A phenylalanine on a helix of the target lies amid the binder's loops, beside a pair of glycines. The target is a putative toxin of the PIN family, from a toxin-antitoxin system in a Betaproteobacteria bacterium, and the binder is an antibody Fv. All structures and binding outcomes here are computed predictions, with no assay behind them.

Target sequence: MRVVVDTNVMVSSFFGGPPRAVIDCWRRGEFTLCVSRPLVDEYVEVLQRLGVRKDLVRELLELWAAGYHVVFADATRPLRVVPADSDDNMLFECAVALKAKTIVTGDRAVRRVQRYMDIDVVTPTEFLKIHAK

Starting Fv: VH: EVKLVESGGGLVKPGGSLKLSCAASGFTFSKYSMSWIRQTPEKRLEWVATIYPYAGAIYYPDSVKGRFTISKDNARNTLYLQMSSLRSGDTALYYCTRQNDYDRKLDVWGQGTTVTVSS VL: DVLMTQTPLSLPVSLGDQASISCRSSQSLVDGDGDIYLEWYLQKPGQSPKLLIYKVSDRASGVPDRFSGSGSGTDFTLKISRVEAEDLGVYYCFQHDITTRTFGSGTKLEIK

Here is the predicted structure of the unmutated complex.
């Protein structure tokens, strides 16, 4: 199963809660993480700004560079799924490019879409009810 | 039984220093985020410091930033609060709390240790 | 910083009454993960605060169903459907995110 994870969820996973449980599923290989260059850049920028340990950020980047349960979009097409926020559209752009079936996010505007081109939009808590036991 | 026991409180003069300890038992101490919360004589609850051991991040409110330092000693299962440049407004009962990893609630509180800052 | 305004500051009741306590935040509490980390605590005399409600409306283990929490955005409410003697004490609302934590000023629930 291919999944795109919003930056706020990825970042929050380092601080516990349902986001941590979602990323633990990925670390166990229960889904394939879909990323694009803009998304990875945002992940790293926010993790560093919040002061997450440098060795954890490096480990994450090393896992992705090695292809550990990850697929990378070389190019994406611009979309206007969320007209008010171009940064939120990158989640859908990544998902379409890599044929992901799920986007995990807490963003209210993105969640109002609920479904786009067979892509389900769920919160971390909703994801865990469906996919983790 | 999960348990938190604070110690090290006492009477200090303004400008003085004090180090509080919180002994933890009954859980894997190194894995849990922890906080100090204080209760003033007026019964207000105020957040003082939080440490996230996994992320390696520490946060303070502006009222204590630069004067207080939170730390964890995993070998001794002990949380610390080093306080310096103490003011009369720091007089409070200081609680140690544990944050639940799953839902982020403060699920365990100690009994508190009293700090009195008085000339 | 997020300010938490709690009303009333004192709530005299008779046993068996319904009680309602309000908590308002200076800004929306919707976290980036989609949850609202808003909690209610009860502190009885001589005791540490004890968790009653978390994530706005979820009761902590062992908390009777006469306690209910509700709200969204900036406005939150704790209700007690039938006050019992064991419910007396000071109630605090509490918000938290990754970097900040703020308590309300407290509401003392006491007998008329």
């Amino acid at each position: 199963m291919r999944v795109v994870v919003d930056t706020n969820v990825m970042v929050s996973s380092f601080f516990g809660g349902p986001p941590r449980a979602v990323i633990d599923c990925w670390r166990r290989g229960e889904f394939t993480l879909c990323v694009s260059r803009p998304l990875v850049d945002e992940y790293v920028e926010v993790l560093q700004r919040l002061g997450v340990r440098k060795d954890l950020v490096r480990e994450l980047l090393e896992l992705w560079a090695a292809g550990y349960h990850v697929v990378f979009a070389d190019a994406t097409r611009p979309l206007r799924v969320v007209p008010a926020d171009s940064d939120d559209n990158m989640l859908f752009e990544c998902a379409v490019a890599l044929k992901a079936k799920t986007i995990v996010t807490g963003d209210r505007a993105v969640r109002r879409v609920q479904r786009y081109m067979d892509i389900d939009v769920v919160t971390p808590t909703e994801f865990l009810k469906i996919h983790a036991k | 039984e999960v348990k938190l026991v604070e110690s090290g409180g006492g009477l200090v003069k303004p400008g003085g220093s004090l180090k509080l300890s919180c002994a933890a038992s009954g859980f894997t101490f190194s894995k849990y985020s922890m906080s100090w919360i204080r209760q003033t004589p007026e019964k207000r609850l105020e957040w003082v410091a939080t440490i996230y051991p996994y992320a390696g991040a520490i946060y303070y409110p502006d009222s204590v930033k630069g004067r207080f330092t939170i730390s964890k000693d995993n070998a001794r299962n002990t949380l610390y609060l080093q306080m310096s440049s103490l003011r009369s407004g720091d007089t409070a009962l200081y609680y140690c709390t544990r944050q639940n990893d799953y839902d982020r609630k403060l699920d365990v509180w100690g009994q508190g240790t009293t700090v009195t800052v008085s000339s | 910083d997020v300010l938490m305004t709690q009303t009333p500051l004192s709530l005299p009741v008779s046993l068996g009454d319904q009680a309602s306590i309000s908590c308002r935040s200076s800004q929306s509490l919707v976290d980036g993960d989609g949850d609202i980390y808003l909690e209610w605590y009860l502190q009885k005399p001589g005791q540490s605060p004890k968790l009653l409600i978390y994530k706005v409306s979820d009761r902590a283990s062992g908390v009777p169903d006469r306690f209910s929490g509700s709200g969204s955005g900036t406005d939150f409410t704790l209700k007690i459907s039938r006050v019992e003697a064991e419910d007396l004490g000071v109630y605090y609302c509490f918000q938290h995110d990754i970097t900040t934590r703020t308590f309300g000023s407290g509401t003392k629930l006491e007998i008329k």

That phenylalanine is Phe15. Target residues carry no prefix, while H: and L: mark the antibody's heavy and light chains, each numbered sequentially. Each design is made from, and compared with, the best one so far, called the parent.

## Design 1

Problem: H:P53I replaces a CDR-H2 proline that grazes Arg53, and L:D33T a CDR-L1 aspartate resting on Pro19. Which way does predicted affinity shift?

Solution: Upward, and both mutations carry forward. H:Ile53 still only grazes Arg53, but L:Thr33 adds Asn8 and Val9 to the Pro19 contact. H:Tyr54 and H:Tyr102 now lie against Arg20, and H:Tyr102 hydrogen-bonds to Asp24. An uncharged threonine may suit this partly nonpolar patch better, though either mutation could be responsible.

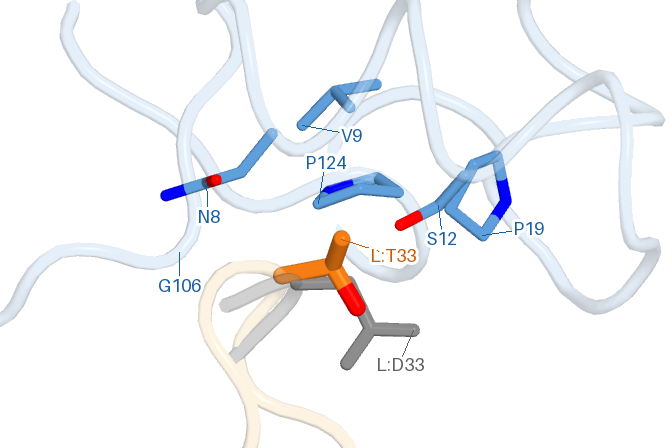
L:D33T near Asn8, Val9 and Pro19, with the old side chain gray, the new one orange and target residues blue. Here and below, any dashes link polar atoms that lie close in one sampled model; the text counts only contacts that most of the models share.

## Design 2

Problem: H:Ala55 in CDR-H2 sits against Phe14 and Phe15, its backbone hydrogen-bonded to that of Arg53. Should H:A55K be considered a gain-of-binding variant?

Solution: No, predicted binding falls sharply, and the parent stays. The complex cannot be modelled reliably. A long, charged lysine probably fits poorly where a methyl group meets aromatic rings.

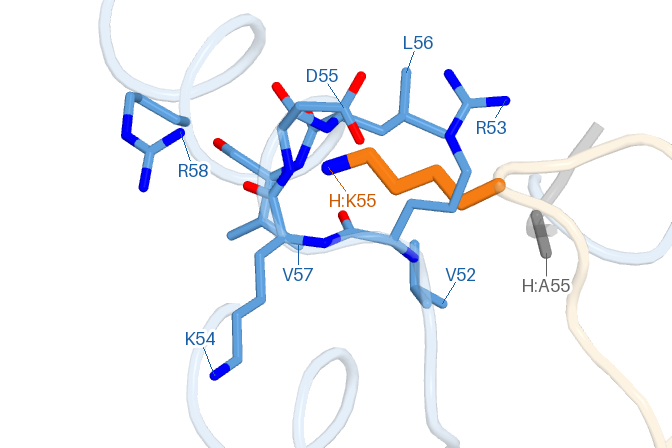
H:A55K overlaid on the parent's pose, near Val52, Arg53 and Leu56.

## Design 3

Problem: In CDR-L1, L:Thr33 contacts Asn8, Val9 and Pro19, while L:Gly34 brushes Gly106. Is L:T33A with L:G34L likely to harm binding?

Solution: Yes, it is predicted to be harmful, and neither mutation is kept. L:Leu34 settles against Gly106, but L:Ala33 only skims its neighbors, and H:Tyr102 loses Arg20, Ala21 and Asp24. The cost may lie in lost threonine packing or lost glycine flexibility.

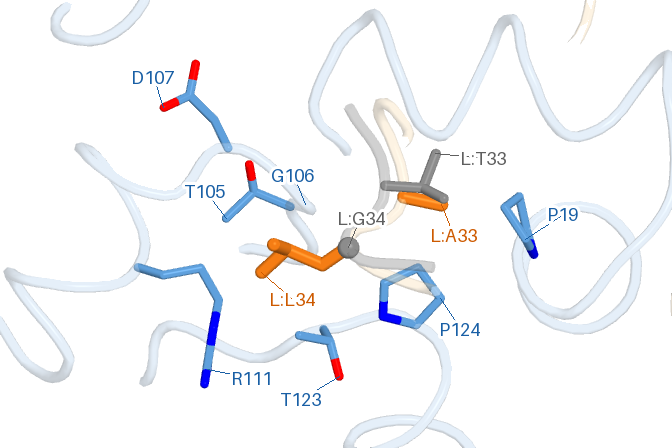
L:T33A and L:G34L near Pro19, Gly106 and Pro124.

## Design 4

Problem: H:Tyr59 in CDR-H2 hydrogen-bonds to the Leu50 backbone, and L:Ile98 in CDR-L3 leans on Phe15. Is H:Y59L with L:I98R likely to strengthen binding?

Solution: No, predicted binding is far weaker, so the parent stands. No dependable pose emerges. Leucine cannot make the tyrosine's hydrogen bond, and arginine brings charge to a hydrophobic contact; either might explain the loss.

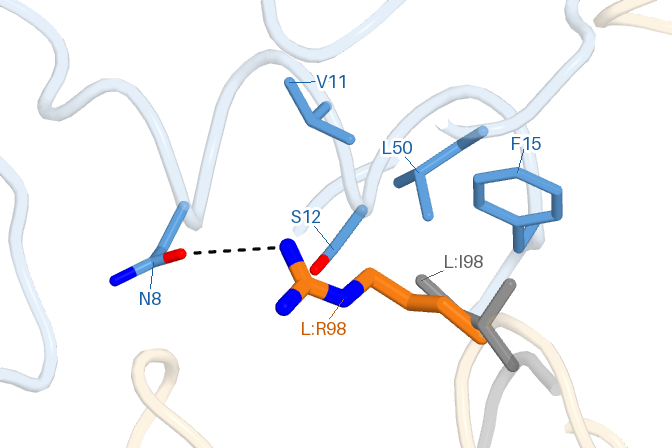
L:I98R near Ser12, Phe15 and Leu50.

## Design 5

Problem: H:Ala55 touches Phe14, Phe15 and the Arg53 backbone, and H:Ala57 also touches Phe15. Predict the direction in which H:A55E with H:A57M shifts affinity.

Solution: Steeply downward in the model, and the pair is dropped. H:Met57 reaches Phe14, Phe15 and Val52, but H:Glu55 gives up the ring contacts and the backbone bond, merely brushing Arg53. H:Tyr54 leaves Phe14, and the salt bridge from H:Asp101 to Arg20 breaks. The larger side chains plausibly dislodge the loop.

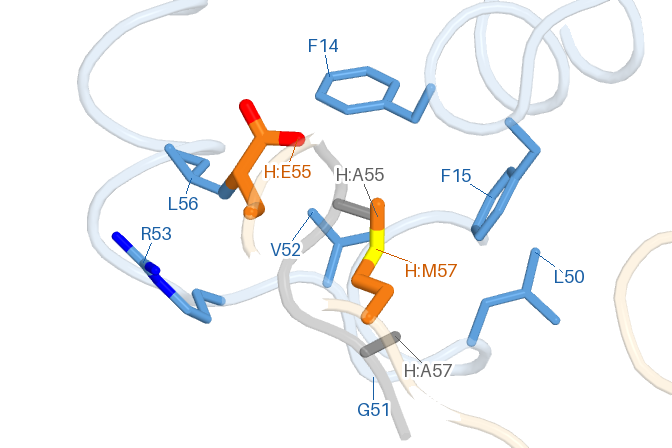
H:A55E and H:A57M near Phe14, Phe15, Val52 and Arg53.

## Design 6

Problem: H:A55Y enlarges the alanine against Phe14 and Phe15, while L:I98L reshapes the isoleucine on Phe15. Should this be considered a gain-of-binding variant?

Solution: No, a large loss is predicted, and the parent remains. The binder has no trustworthy placement. Positive, negative and aromatic replacements for H:Ala55 have all fared badly, suggesting a shortage of room, although only lysine is tested alone.

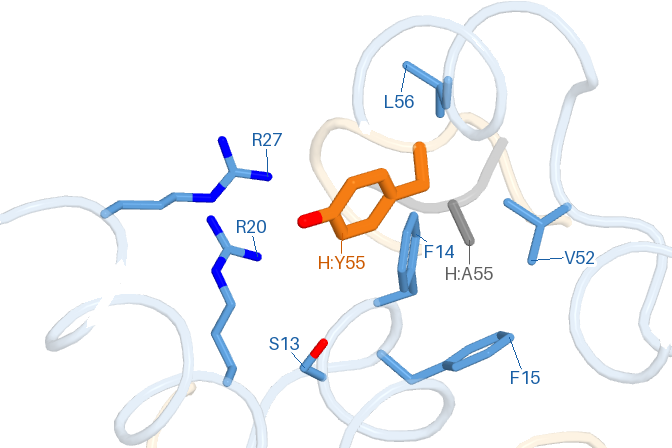
H:A55Y near Phe14, Phe15 and Leu56.

## Design 7

Problem: In CDR-L1, L:Gly32 lightly touches Asp6, Asn8, Gly106 and Asp107, and L:Asp35 rests on Pro18. Is L:G32Y with L:D35Y likely to be harmful?

Solution: Yes, predicted binding suffers greatly, and both are discarded. L:Tyr32 takes up the Asn8 contact that L:Thr33 loses, while L:Tyr35 meets Pro18 and hydrogen-bonds to Thr125. These contacts do not explain so large a drop; the rings may strain the loop.

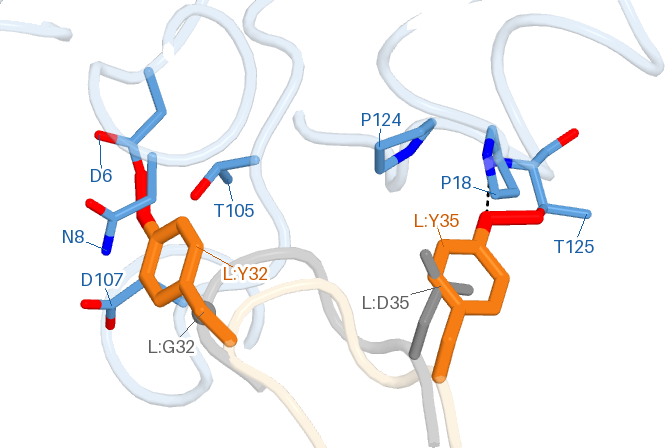
L:G32Y and L:D35Y near Asn8, Pro18 and Thr125.

## Design 8

Problem: In CDR-H3, H:Gln99 skims Phe15, and H:Asp101 makes a backbone hydrogen bond with Gly17 and a salt bridge with Arg20. Is H:Q99L with H:D101W likely to strengthen binding?

Solution: No, it probably weakens it severely, and the parent is retained. The modelled pose is too uncertain to read. Tryptophan cannot form the salt bridge and may crowd the backbone pairing, but the leucine could also contribute.

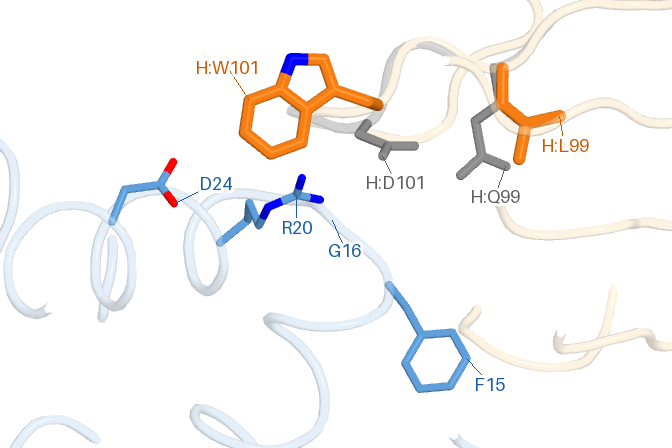
H:Q99L and H:D101W overlaid on the parent's pose, near Phe15, Gly16 and Arg20.

## Design 9

Problem: H:Tyr102 in CDR-H3 lies on Arg20 and Ala21 and hydrogen-bonds to Asp24; L:Thr99 in CDR-L3 grazes Leu50. Which way does H:Y102F with L:T99D move predicted affinity?

Solution: Downward, so neither is adopted. H:Phe102 trades the tyrosine's contacts for a backbone bond with Gly17, and L:Asp99 makes no lasting contact. The missing hydroxyl may matter in this parent, or a charge near Leu50 may be unwelcome.

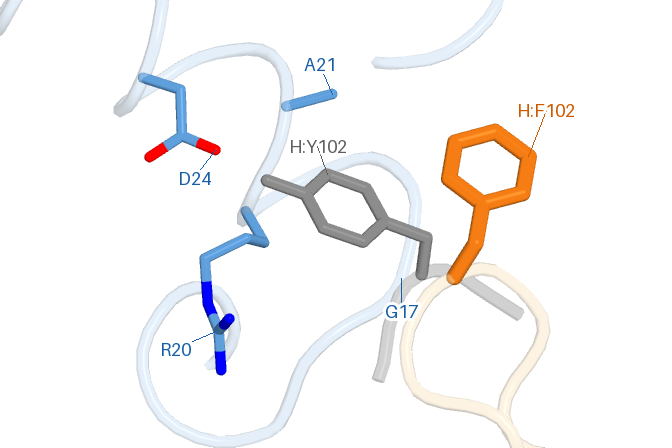
H:Y102F near Gly17, Arg20, Ala21 and Asp24.

## Design 10

Problem: L:Ile98 presses against Phe15. Should L:I98F be considered a gain-of-binding variant?

Solution: No, it loses predicted binding, and isoleucine stays. The new ring reaches Ser12 and Leu50 as well as Phe15, but H:Ala57 slips off Phe15. The added bulk seems to disturb the shared fit around that residue.

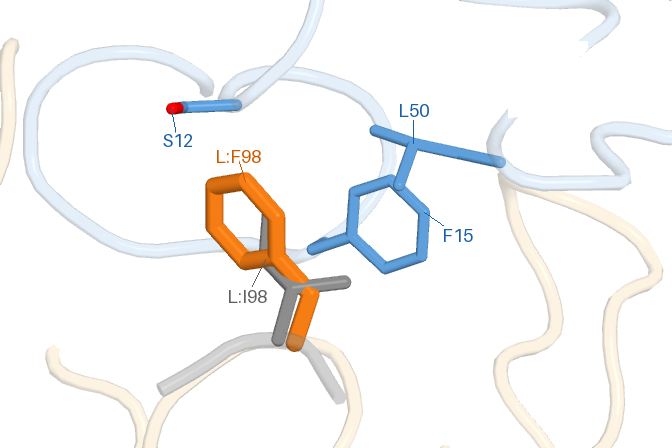
L:I98F near Ser12, Phe15 and Leu50.

## Design 11

Problem: H:Ser33 in CDR-H1 has no stable target contact, and H:Tyr52 in CDR-H2 lies against Phe15. Is H:S33A with H:Y52F likely to harm binding?

Solution: No, it is predicted to help, and this becomes the parent. H:Ala33 stays clear of the target, and H:Phe52 keeps Phe15. H:Arg104 gains a hydrogen bond to Ser12, and the L:Gly32 backbone bonds to Gly106, while H:Tyr102 leaves Arg20, Ala21 and Asp24. Shedding hydroxyls may ease packing, but the contacts single out neither mutation.

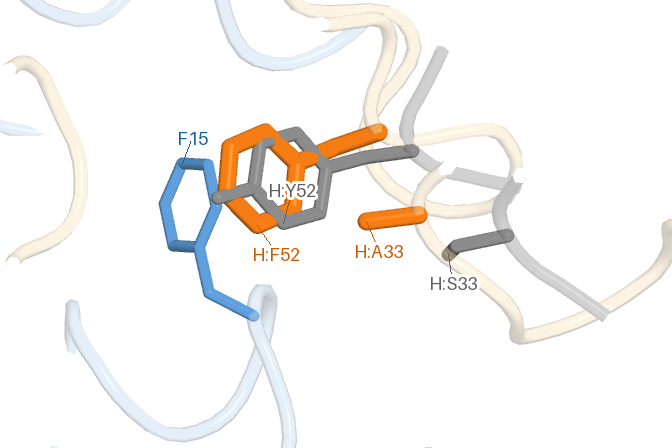
H:S33A and H:Y52F near Phe15.

## Design 12

Problem: H:Arg104 in CDR-H3 hydrogen-bonds to the Ser12 side chain and the backbones of Ser12, Phe15 and Gly16. Is H:R104L likely to strengthen binding?

Solution: Yes, predicted binding improves, and leucine joins the parent. H:Leu104 rests on Gly16 and Gly17. Elsewhere, the H:Lys31 backbone bonds to Arg20, and L:Thr33 loses Val9. Glycines leave a surface that a medium-sized nonpolar group can cover, and arginine's bonds may not repay the cost of stripping water from its charge.

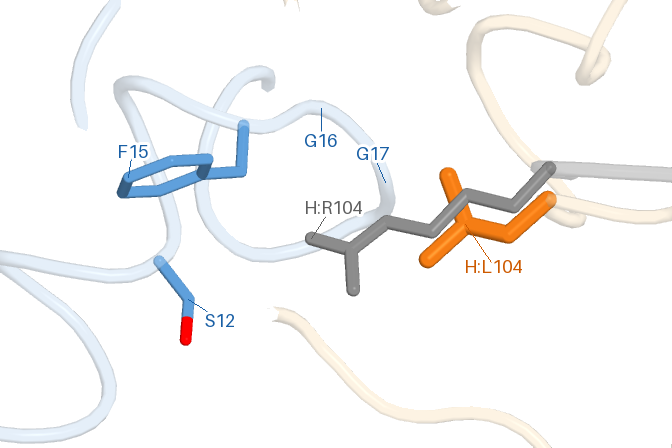
H:R104L near Ser12, Phe15, Gly16 and Gly17.

## Design 13

Problem: H:Phe52 contacts Phe15, and H:Tyr102 now lies over Gly17 and Pro18. Predict the direction in which H:F52Y with H:Y102F shifts affinity.

Solution: Neither direction; affinity is likely about unchanged, and the parent stays. Both rings keep their partners, and H:Phe102 adds Leu128. With the Asp24 bond already gone, neither hydroxyl appears important, although opposing effects could cancel.

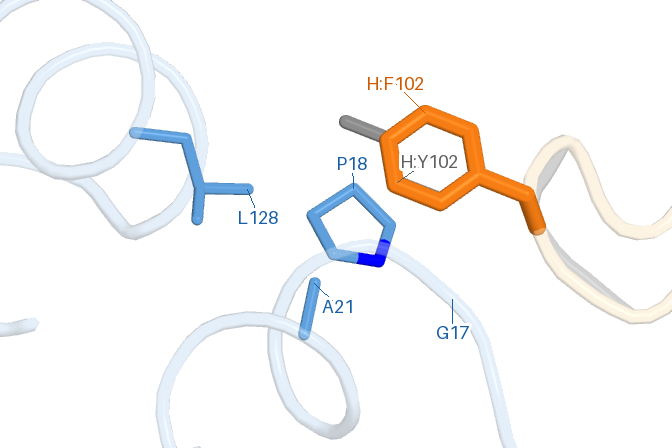
H:Y102F near Gly17, Pro18 and Leu128.

## Design 14

Problem: H:Phe52 sits on Phe15, and H:Leu104 covers Gly16 and Gly17. Should H:F52Y with H:L104W be considered a gain-of-binding variant?

Solution: No, predicted binding drops heavily, and the pair is rejected. H:Tyr52 keeps Phe15, while H:Trp104 spreads onto Ser12, Phe15 and Pro19 and bonds to the Phe15 backbone. The H:Asp101 salt bridge returns, but H:Lys31 loses Arg20, H:Tyr54 loses Phe14 and H:Tyr102 loses Gly17. Since H:F52Y also appears in the neutral Design 13, an oversized tryptophan is the likelier cause.

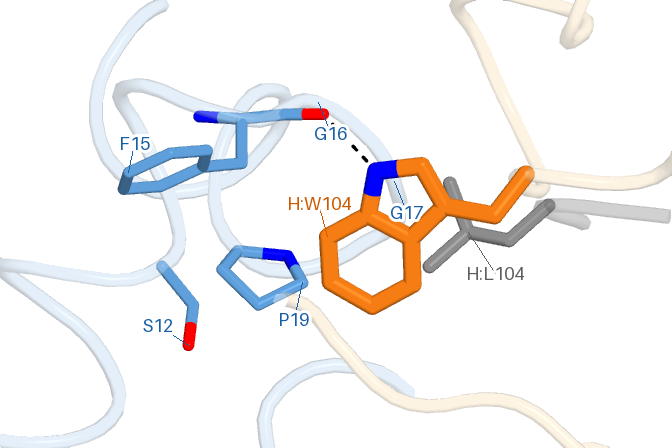
H:L104W near Ser12, Phe15, Gly16, Gly17 and Pro19.

## What the target wants

Design 12 is the best overall, carrying H:S33A, H:Y52F, H:P53I, H:R104L and L:D33T. Its interface is modelled with confidence, and its predicted binding is far better than that of the starting Fv.

Final Fv: VH: EVKLVESGGGLVKPGGSLKLSCAASGFTFSKYAMSWIRQTPEKRLEWVATIFIYAGAIYYPDSVKGRFTISKDNARNTLYLQMSSLRSGDTALYYCTRQNDYDLKLDVWGQGTTVTVSS VL: DVLMTQTPLSLPVSLGDQASISCRSSQSLVDGTGDIYLEWYLQKPGQSPKLLIYKVSDRASGVPDRFSGSGSGTDFTLKISRVEAEDLGVYYCFQHDITTRTFGSGTKLEIK

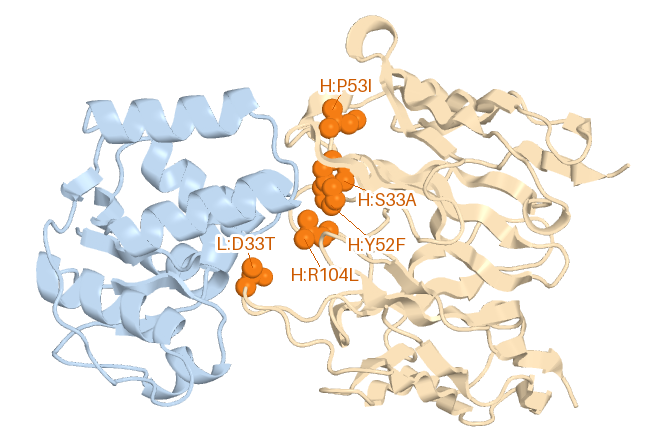
The final complex, with the target pale blue, the binder pale orange and side chains that differ from the start as orange spheres.

The predictions favor a close, nonpolar fit around Phe14 and Phe15: aromatic rings at H:52 and H:54, small alanines at H:55 and H:57, and isoleucine at L:98. Over Gly16, Gly17 and Pro18, they favor leucine at H:104 and a ring at H:102. Threonine at L:33 appears to suit Pro19.

Hydrogen bonds involving backbone complete the modelled interface, joining H:Ala55 to Arg53, H:Tyr59 to Leu50, H:Asp101 to Gly17, H:Lys31 to Arg20 and L:Gly32 to Gly106. These residues look worth keeping, though most are either changed only in pairs or left untested.

The predictions disfavor bulk or charge at H:55 and L:98, and probably tryptophan in CDR-H3 at H:101 or H:104 and large replacements for the CDR-L1 glycines. Extra contacts count for little in these models when a larger side chain costs its neighbors their own hold on the target.